Nanobody mutations at an acidic face of a Slackia YraN family protein

The surface that the nanobody covered on its target, a YraN family protein from Slackia, was made of strands, neighbouring loops and the end of a helix. It was rich in acidic side chains, with a few aromatic rings among them.

Target sequence: MCNNSLFEKAVKASARFLERRGYEVAEQNWSPEGSDESVPLIAYDDDTLVFIDVKVRNGAEGFAPEAETDREAMEVLAAKYLAETDVDPDFRVRFDIISMMVIAESRALLRHHINAFSEAA

Starting nanobody: QVQLAESGGGLVQAGGSLRLSCAASGRTSSLSRMGWFRQAPGKERDFVAGITIKNGSTYYADSVKGRFTITRDNYKNTLYLQMDSLKPEDTAVYYCKGLYRDETTGRIEAVWGQGTLVTVSS

Predicted complex (target, then binder):
């Protein structure tokens, strides 16, 4: 069929991972009106609104590299979200990447790359 | 300055219900978001439910969706958590959290209540 099922499970698992670390998950798979593009997760980390890309691979392939994230697309989607919502402008904005690797039917490894869009890549 | 005070915790049988309250006082007009978190013994503080003050949008951890309901009474400045179909796994200290603009720094800051214990017996 398609990889959407694996991706949807990865987004849900990533949301749970963040919630257990005190993030307030605001959106899963958010899209602006009329767009086919989406942000996998949007969450608050205290004073910071975090836009989070989610990558998932089979364990034989290893973790997805950060370069697979389209940084410009994510930044455009974040700007649209901020324009459409009543987010307090004093919140900081951050971009993260969560990479998951499925190693068994019910087990996956997870890396959380905080502030992945920093200049010092 | 914003202060938060939780109440409504207690002992309840599995399958039962409780309603938690969080009274906000002080400069409550500076609140941007409020929410509930919980901490079981030996574990980190988990997100449970949140609400955006300005538009009323609500968000829930997947583990509580369909069982817990967050609401806010704008007149009383009180946040509620209605907890139904309680499970022993819900046993924790429940904390109210607020995010507010600190007028001195101009930054968004967090404030926490002192917590209220919920024990769900099997």
């Amino acid at each position: 069929m398609c990889n959407n099922s694996l991706f949807e499970k990865a987004v849900k698992a990533s949301a749970r991972f963040l919630e257990r670390r005190g993030y307030e998950v605001a959106e899963q798979n958010w899209s602006p009106e009329g767009s086919d593009e989406s942000v996998p997760l949007i969450a608050y980390d205290d004073d910071t609104l975090v836009f989070i890309d989610v990558k998932v691979r089979n364990g034989a392939e290893g973790f997805a590299p950060e370069a697979e994230t389209d940084r410009e697309a994510m930044e455009v989607l974040a700007a649209k979200y901020l324009a459409e919502t009543d987010v307090d402008p004093d919140f900081r904005v951050r971009f993260d990447i969560i990479s998951m690797m499925v190693i068994a039917e019910s087990r996956a490894l997870l890396r959380h790359h905080i502030n992945a869009f920093s200049e010092a890549a | 300055q914003v202060q938060l005070a939780e109440s409504g915790g207690g002992l309840v049988q599995a399958g039962g219900s409780l309603r938690l309250s969080c009274a906000a006082s002080g400069r409550t007009s500076s609140l941007s978001r409020m929410g509930w978190f919980r901490q079981a013994p030996g574990k980190e503080r988990d997100f449970v439910a949140g609400i955006t003050i300005k538009n009323g949008s609500t968000y829930y951890a997947d583990s509580v969706k369909g069982r817990f309901t967050i609401t806010r009474d704008n007149y009383k400045n009180t946040l509620y958590l209605q907890m139904d179909s309680l499970k022993p796994e819900d046993t924790a200290v429940y904390y109210c959290k607020g995010l507010y603009r600190d007028e001195t720094t101009g930054r968004i800051e967090a404030v926490w209540g002192q917590g209220t214990l919920v024990t769900v017996s099997s």

Residues are numbered sequentially along each chain, without an antibody numbering scheme. Nothing here was measured: the structures were predicted, and every effect on binding was a computational judgement of the modelled interface.

At the start, the binder's framework lay against target E19, R20 and G22 to E24, while its CDR3 loop reached target D46, D47 and D90 to R92. Each variant was made from the baseline, meaning the best design so far, and compared with it.

Variant 1. The first mutation was S to F at position 32 in CDR1, where the serine only grazed target D88 and F91. It was predicted to weaken binding greatly, and no reliable bound arrangement emerged. There may have been too little room for a phenyl ring.

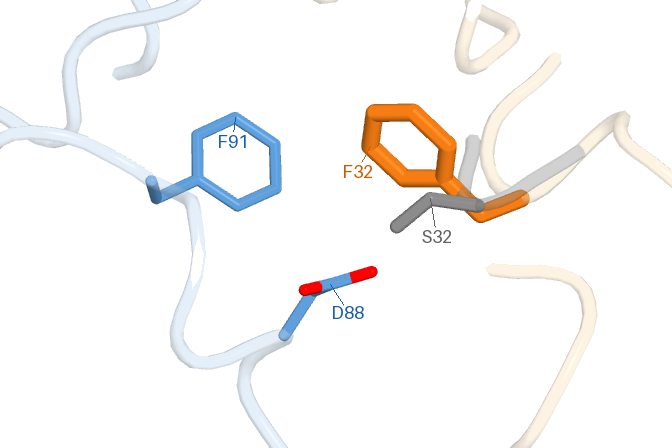
S to F at position 32, with the old side chain in gray, the new one in orange, and target D88 and F91 in blue. Each close-up shows one of several predicted models, with close polar atoms joined by dashes; the discussion ignores those that don't recur across predictions.

Variant 2. R to D at position 107 reversed the charge of a CDR3 residue that formed a salt bridge with target D47 and rested against the like-charged target R92. Predicted binding diminished sharply, leaving the binder's placement uncertain. Aspartate might have suited R92, but probably turned the attraction to D47 into repulsion.

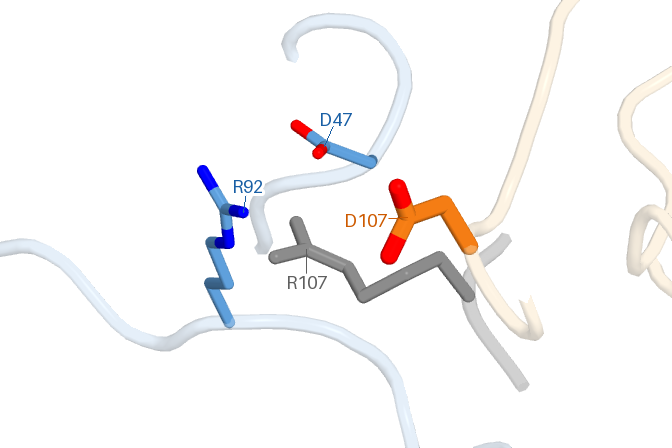
R to D at position 107, with target D47 and R92.

Variant 3. In CDR2, S to R at position 57 replaced a serine that had no steady contact with the target. This was predicted to boost binding, and the variant became the baseline. The arginine formed a salt bridge with target E27, suggesting that its length and charge recruited an acid beyond serine's reach.

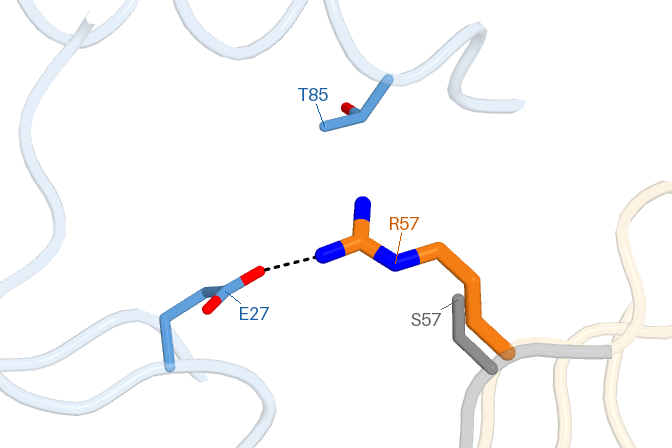
S to R at position 57, with target E27 and T85.

Variant 4. Y to W at position 59 enlarged a CDR2 ring that lay against target A26. The mutation was predicted to weaken binding. Tryptophan kept that contact, hydrogen-bonded to target E24 and touched target Y44, while binder R33 and R57 gained hydrogen bonds. However, binder L99 and I108 both lost their packing against target F91, which may have outweighed the gains.

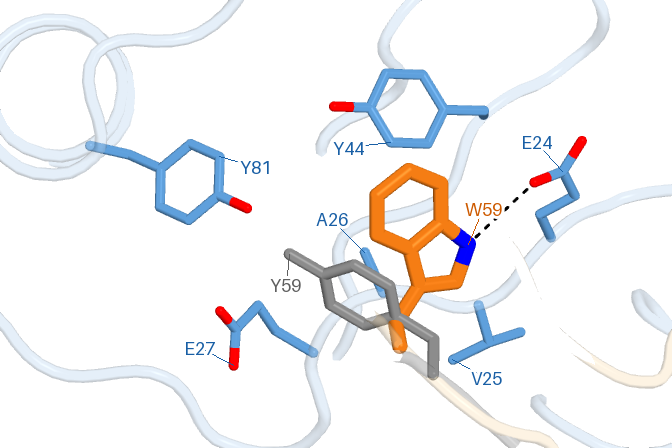
Y to W at position 59, with target E24, A26, Y44 and Y81.

Variant 5. The CDR2 glycine changed by G to P at position 50 had only brushed target E24. A large loss of binding was predicted, with no dependable model of the complex. So faint a contact does not explain the loss; proline may have distorted the backbone or crowded a tight space.

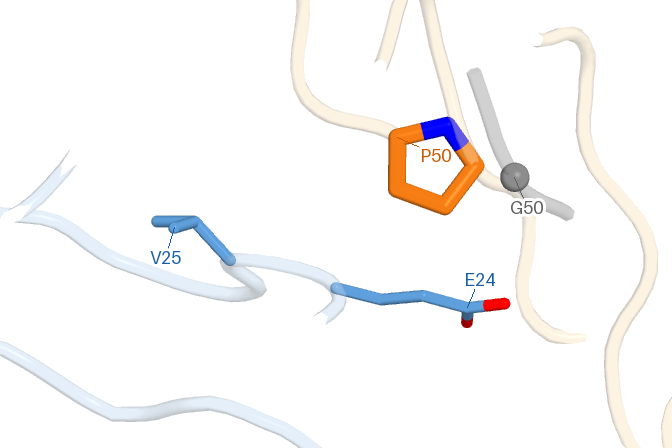
G to P at position 50, with target E24 and V25.

Variant 6. K to I at position 97 removed a CDR3 lysine that formed a salt bridge with target D46. This was predicted to diminish binding severely, and the binder could not be placed with confidence. Isoleucine presumably left that acid without a compensating charge.

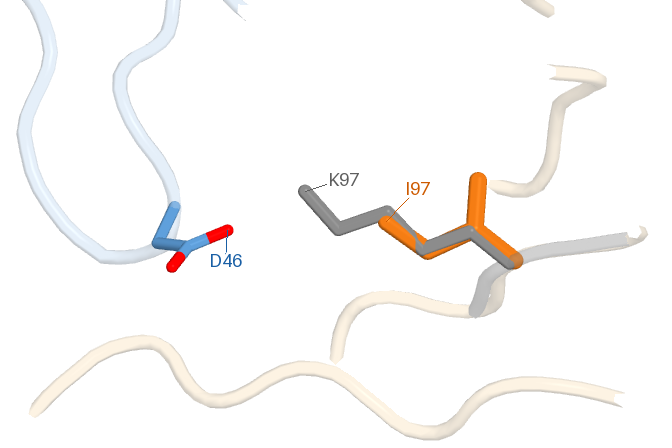
K to I at position 97, overlaid on the baseline pose beside target D46.

Variant 7. Further along CDR3, R to L at position 101 replaced an arginine that lay against target D90 and paired with its charge. Binding was predicted to weaken greatly, and the new contacts could not be established. This baseline apparently depended on the arginine to help hold the loop against the target.

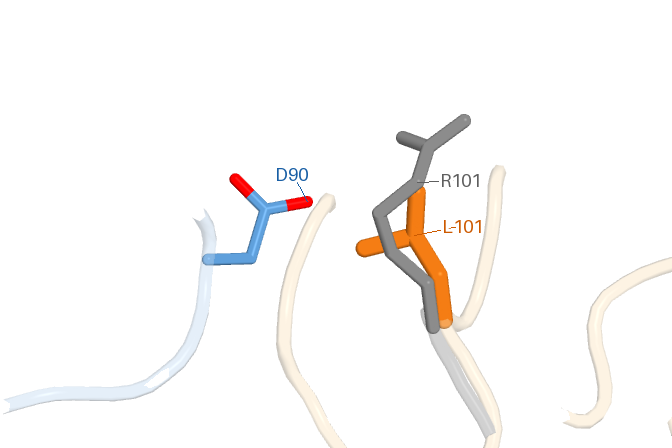
R to L at position 101, overlaid on the baseline pose beside target D90.

Variant 8. I to H at position 108 altered a CDR3 residue nestled against target D47, D90 and F91. It was predicted to strengthen binding and was carried forward alongside R57. Histidine kept the contacts with D47 and F91 but not D90, and binder K54 lost its packing against target D86. The contacts alone do not explain the gain, though a polar ring may suit a site shared by an acid and an aromatic residue.

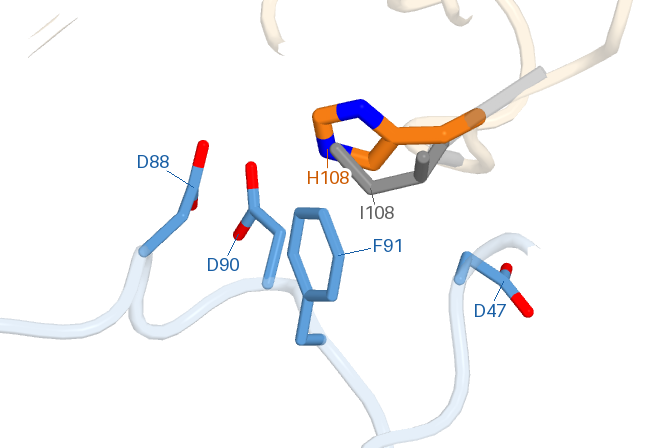
I to H at position 108, with target D47, D88, D90 and F91.

Variant 9. Two mutations came together: R to K at position 101, which had a salt bridge to target D90, and H to V at position 108, which touched target D47 and F91. The pair was predicted to diminish binding greatly and gave no trustworthy complex. Lysine's shorter reach, the loss of the histidine ring, or both could have been responsible.

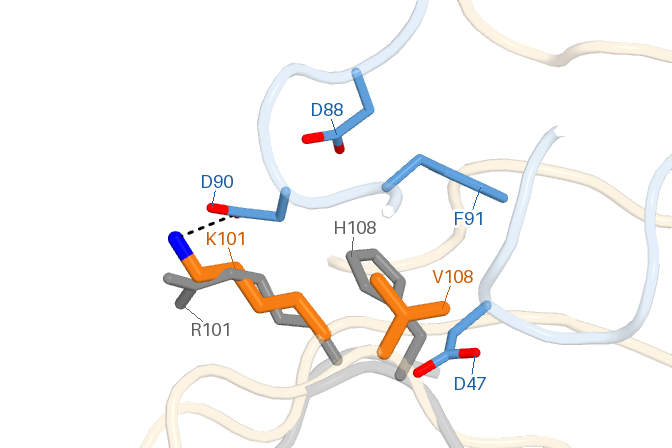
R to K at position 101 and H to V at position 108, with target D47, D90 and F91.

Variant 10. R to Y at position 107 put a neutral ring in place of the arginine that bridged to target D47 and leaned on target R92. Weaker binding was predicted. Tyrosine still packed against R92 but made no salt bridge. Together with the larger penalty for aspartate, this suggested that attracting D47 mattered more than relieving repulsion from R92.

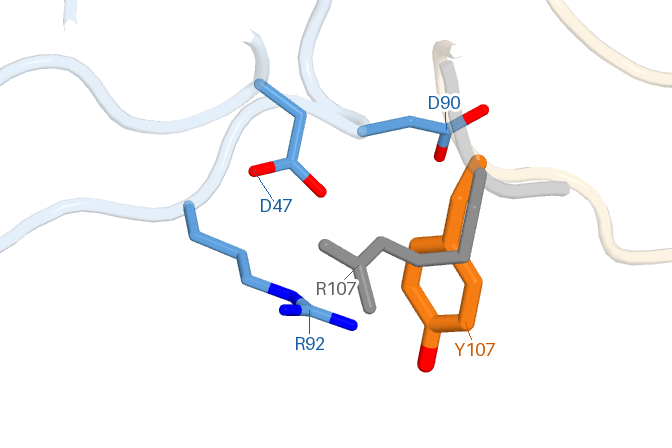
R to Y at position 107, with target D47, D90 and R92.

Variant 11. L to R at position 99 introduced a charge where a CDR3 leucine sat against target D46 and F91. The change was predicted to weaken binding sharply, and the bound geometry became uncertain. Despite the nearby acid, this spot probably favored a compact nonpolar side chain beside the target's ring.

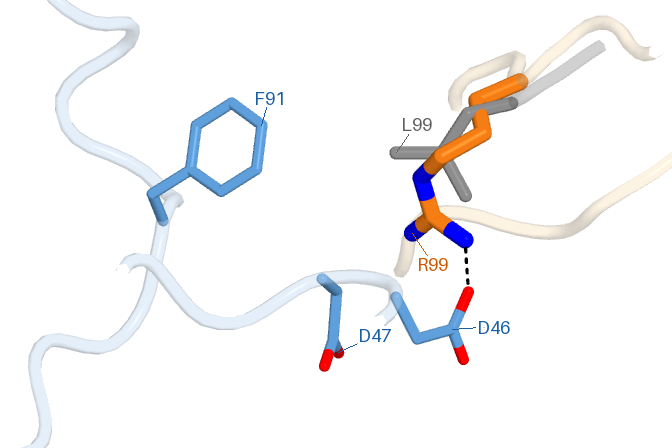
L to R at position 99, with target D46, D47 and F91.

Variant 12. R to F at position 33 was combined with L to G at position 99. The CDR1 arginine had formed a salt bridge with target E24 and touched target Y44 and F91; the leucine had met target D46 and F91. Predicted binding diminished steeply, with no reliable placement. Lost charge pairing and lost packing were both plausible causes, but could not be separated.

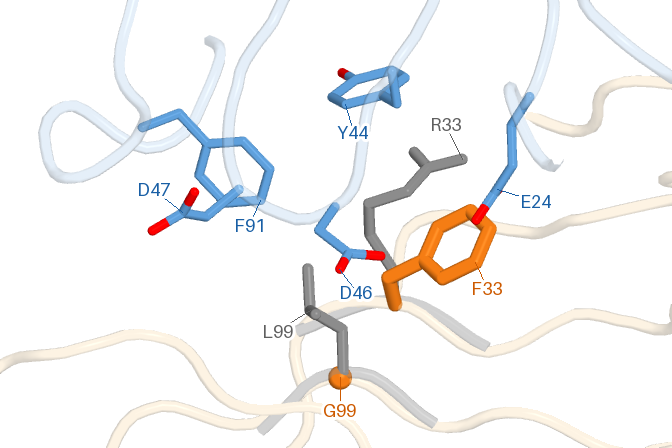
R to F at position 33 and L to G at position 99, overlaid on the baseline pose with target E24, Y44, D46 and F91.

Variant 13. Within CDR1, S to G at position 32 accompanied R to Q at position 33. The serine had skimmed target F91, while the arginine engaged target E24, Y44 and F91. Together they were predicted to weaken binding greatly, leaving the interface unresolved. Glutamine cannot form the salt bridge to E24, and glycine may also have loosened the loop.

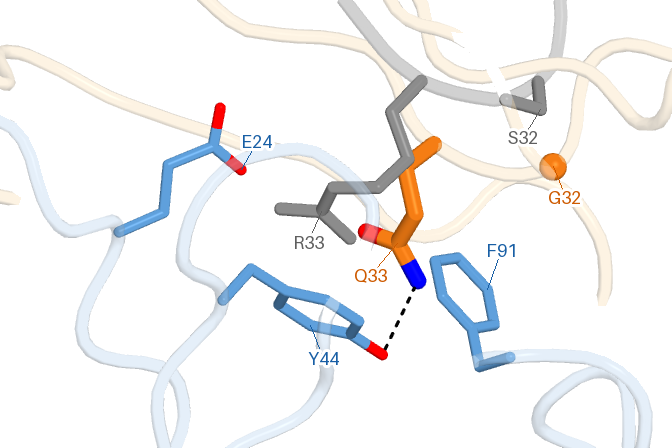
S to G at position 32 and R to Q at position 33, with target E24, Y44 and F91.

Variant 14. G to K at position 50 and R to H at position 101 replaced the glycine that grazed target E24 and the arginine paired with target D90. Much weaker binding was predicted, without a credible bound arrangement. Lysine may not have fitted the glycine's space, and the shorter, mostly neutral histidine may have paired poorly with D90.

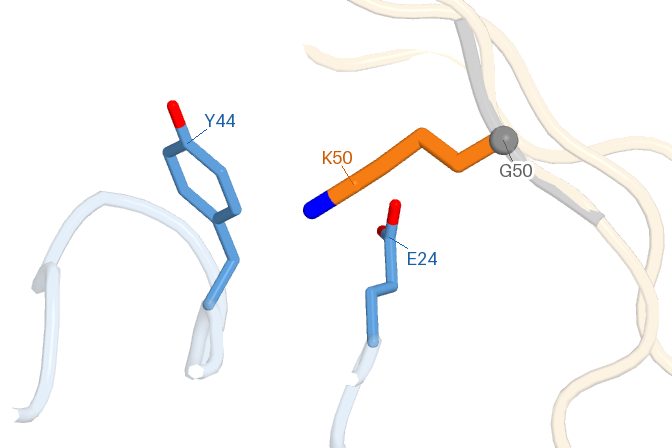
G to K at position 50, overlaid on the baseline pose with target E24 and Y44.

Variant 15. Y to I at position 59 came with A to P at position 110 in CDR3. The tyrosine had rested on target A26, and the alanine had no lasting target contact. The combination was predicted to boost binding, and both mutations entered the baseline. Isoleucine packed against target A26 and Y44, and proline lightly touched target D46. Binder K54 regained target D86, while binder K97 lost a salt bridge to target E24. A better fit at position 59 or a stiffer CDR3 could explain the gain, but neither mutation was tested alone.

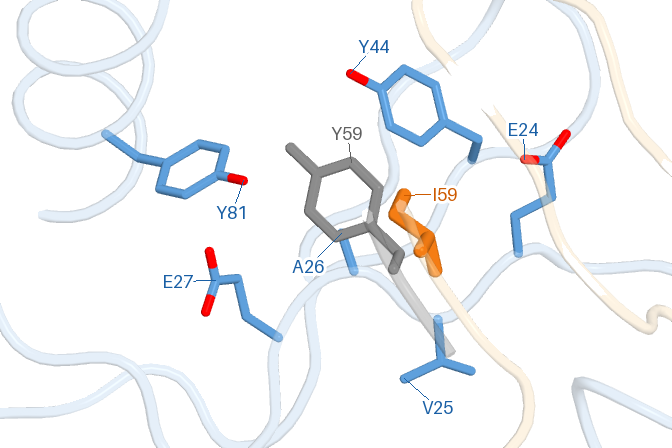
Y to I at position 59, with target E24, A26, Y44 and Y81.

Variant 16. R to L at position 101 was tried on this newer baseline, where the arginine still touched target D90 and formed a salt bridge with it. Predicted binding was essentially unchanged, and the baseline kept its arginine. Leucine scarcely reached D90, binder S32 settled against target F91, and binder D62 lost both a backbone hydrogen bond and a like-charge approach to target E19. The contrast with variant 7 suggested that the intervening mutations at positions 59, 108 and 110 had reduced reliance on this salt bridge.

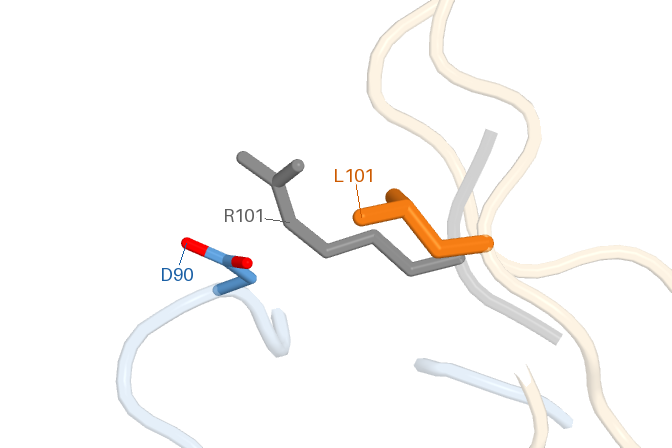
R to L at position 101, with target D90.

Variant 17. T to W at position 52 added bulk where a CDR2 threonine just brushed target Y44. It was predicted to diminish binding. Tryptophan packed against target Y44 and F91, but binder R33 lost its contacts with both, and binder K54 no longer lay against target D86. The new ring seemed to displace more useful packing than it supplied.

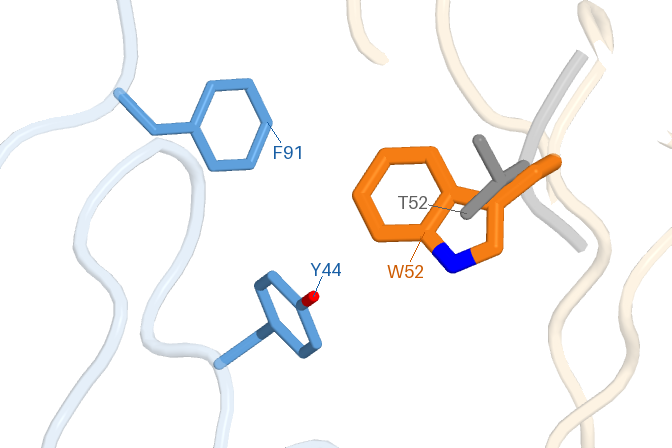
T to W at position 52, with target Y44 and F91.

The best design overall was variant 15, which carried R57, I59, H108 and P110. It was predicted to bind far more strongly than the starting nanobody, with a confidently modelled interface.

Final nanobody: QVQLAESGGGLVQAGGSLRLSCAASGRTSSLSRMGWFRQAPGKERDFVAGITIKNGRTIYADSVKGRFTITRDNYKNTLYLQMDSLKPEDTAVYYCKGLYRDETTGRHEPVWGQGTLVTVSS

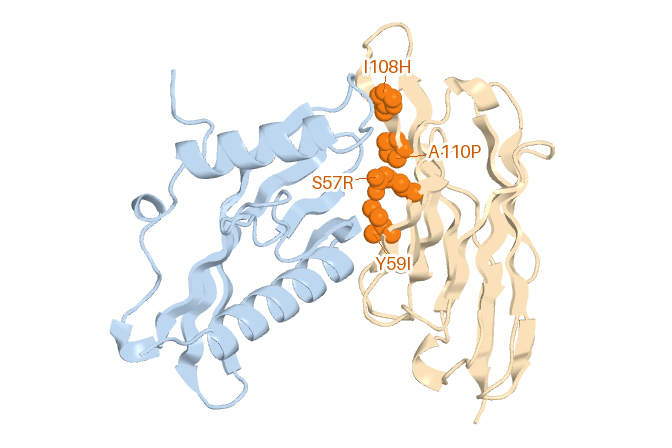
The final complex, with the target in pale blue, the binder in pale orange and the side chains that differ from the start as orange spheres.

Taken together, the predictions favored positive binder side chains facing the target's acids: R33 at E24, K97 at D46 and R107 at D47, although R33 was only ever mutated alongside another residue. Binder R101, facing target D90, mattered greatly in one baseline and little in a later one. Arginine was also favored at position 57, though its salt bridge to target E27 was not among the final contacts.

Around target Y44 and F91, the predictions favored moderately sized packing residues in the binder: leucine at 99, histidine at 108, and isoleucine at 59 when accompanied by proline at 110. The binder's framework F37 and F47, never mutated, covered the target's stretch from E19 to E24.

The changes to avoid, by these predictions, were bulky rings at binder positions 32 and 52, tryptophan at 59, proline at 50, arginine at 99, and loss of the positive charge at 97 or 107. Both tryptophan variants added contacts yet disturbed existing packing against target F91, which suggested that preserving that packing was worth more than extending the interface.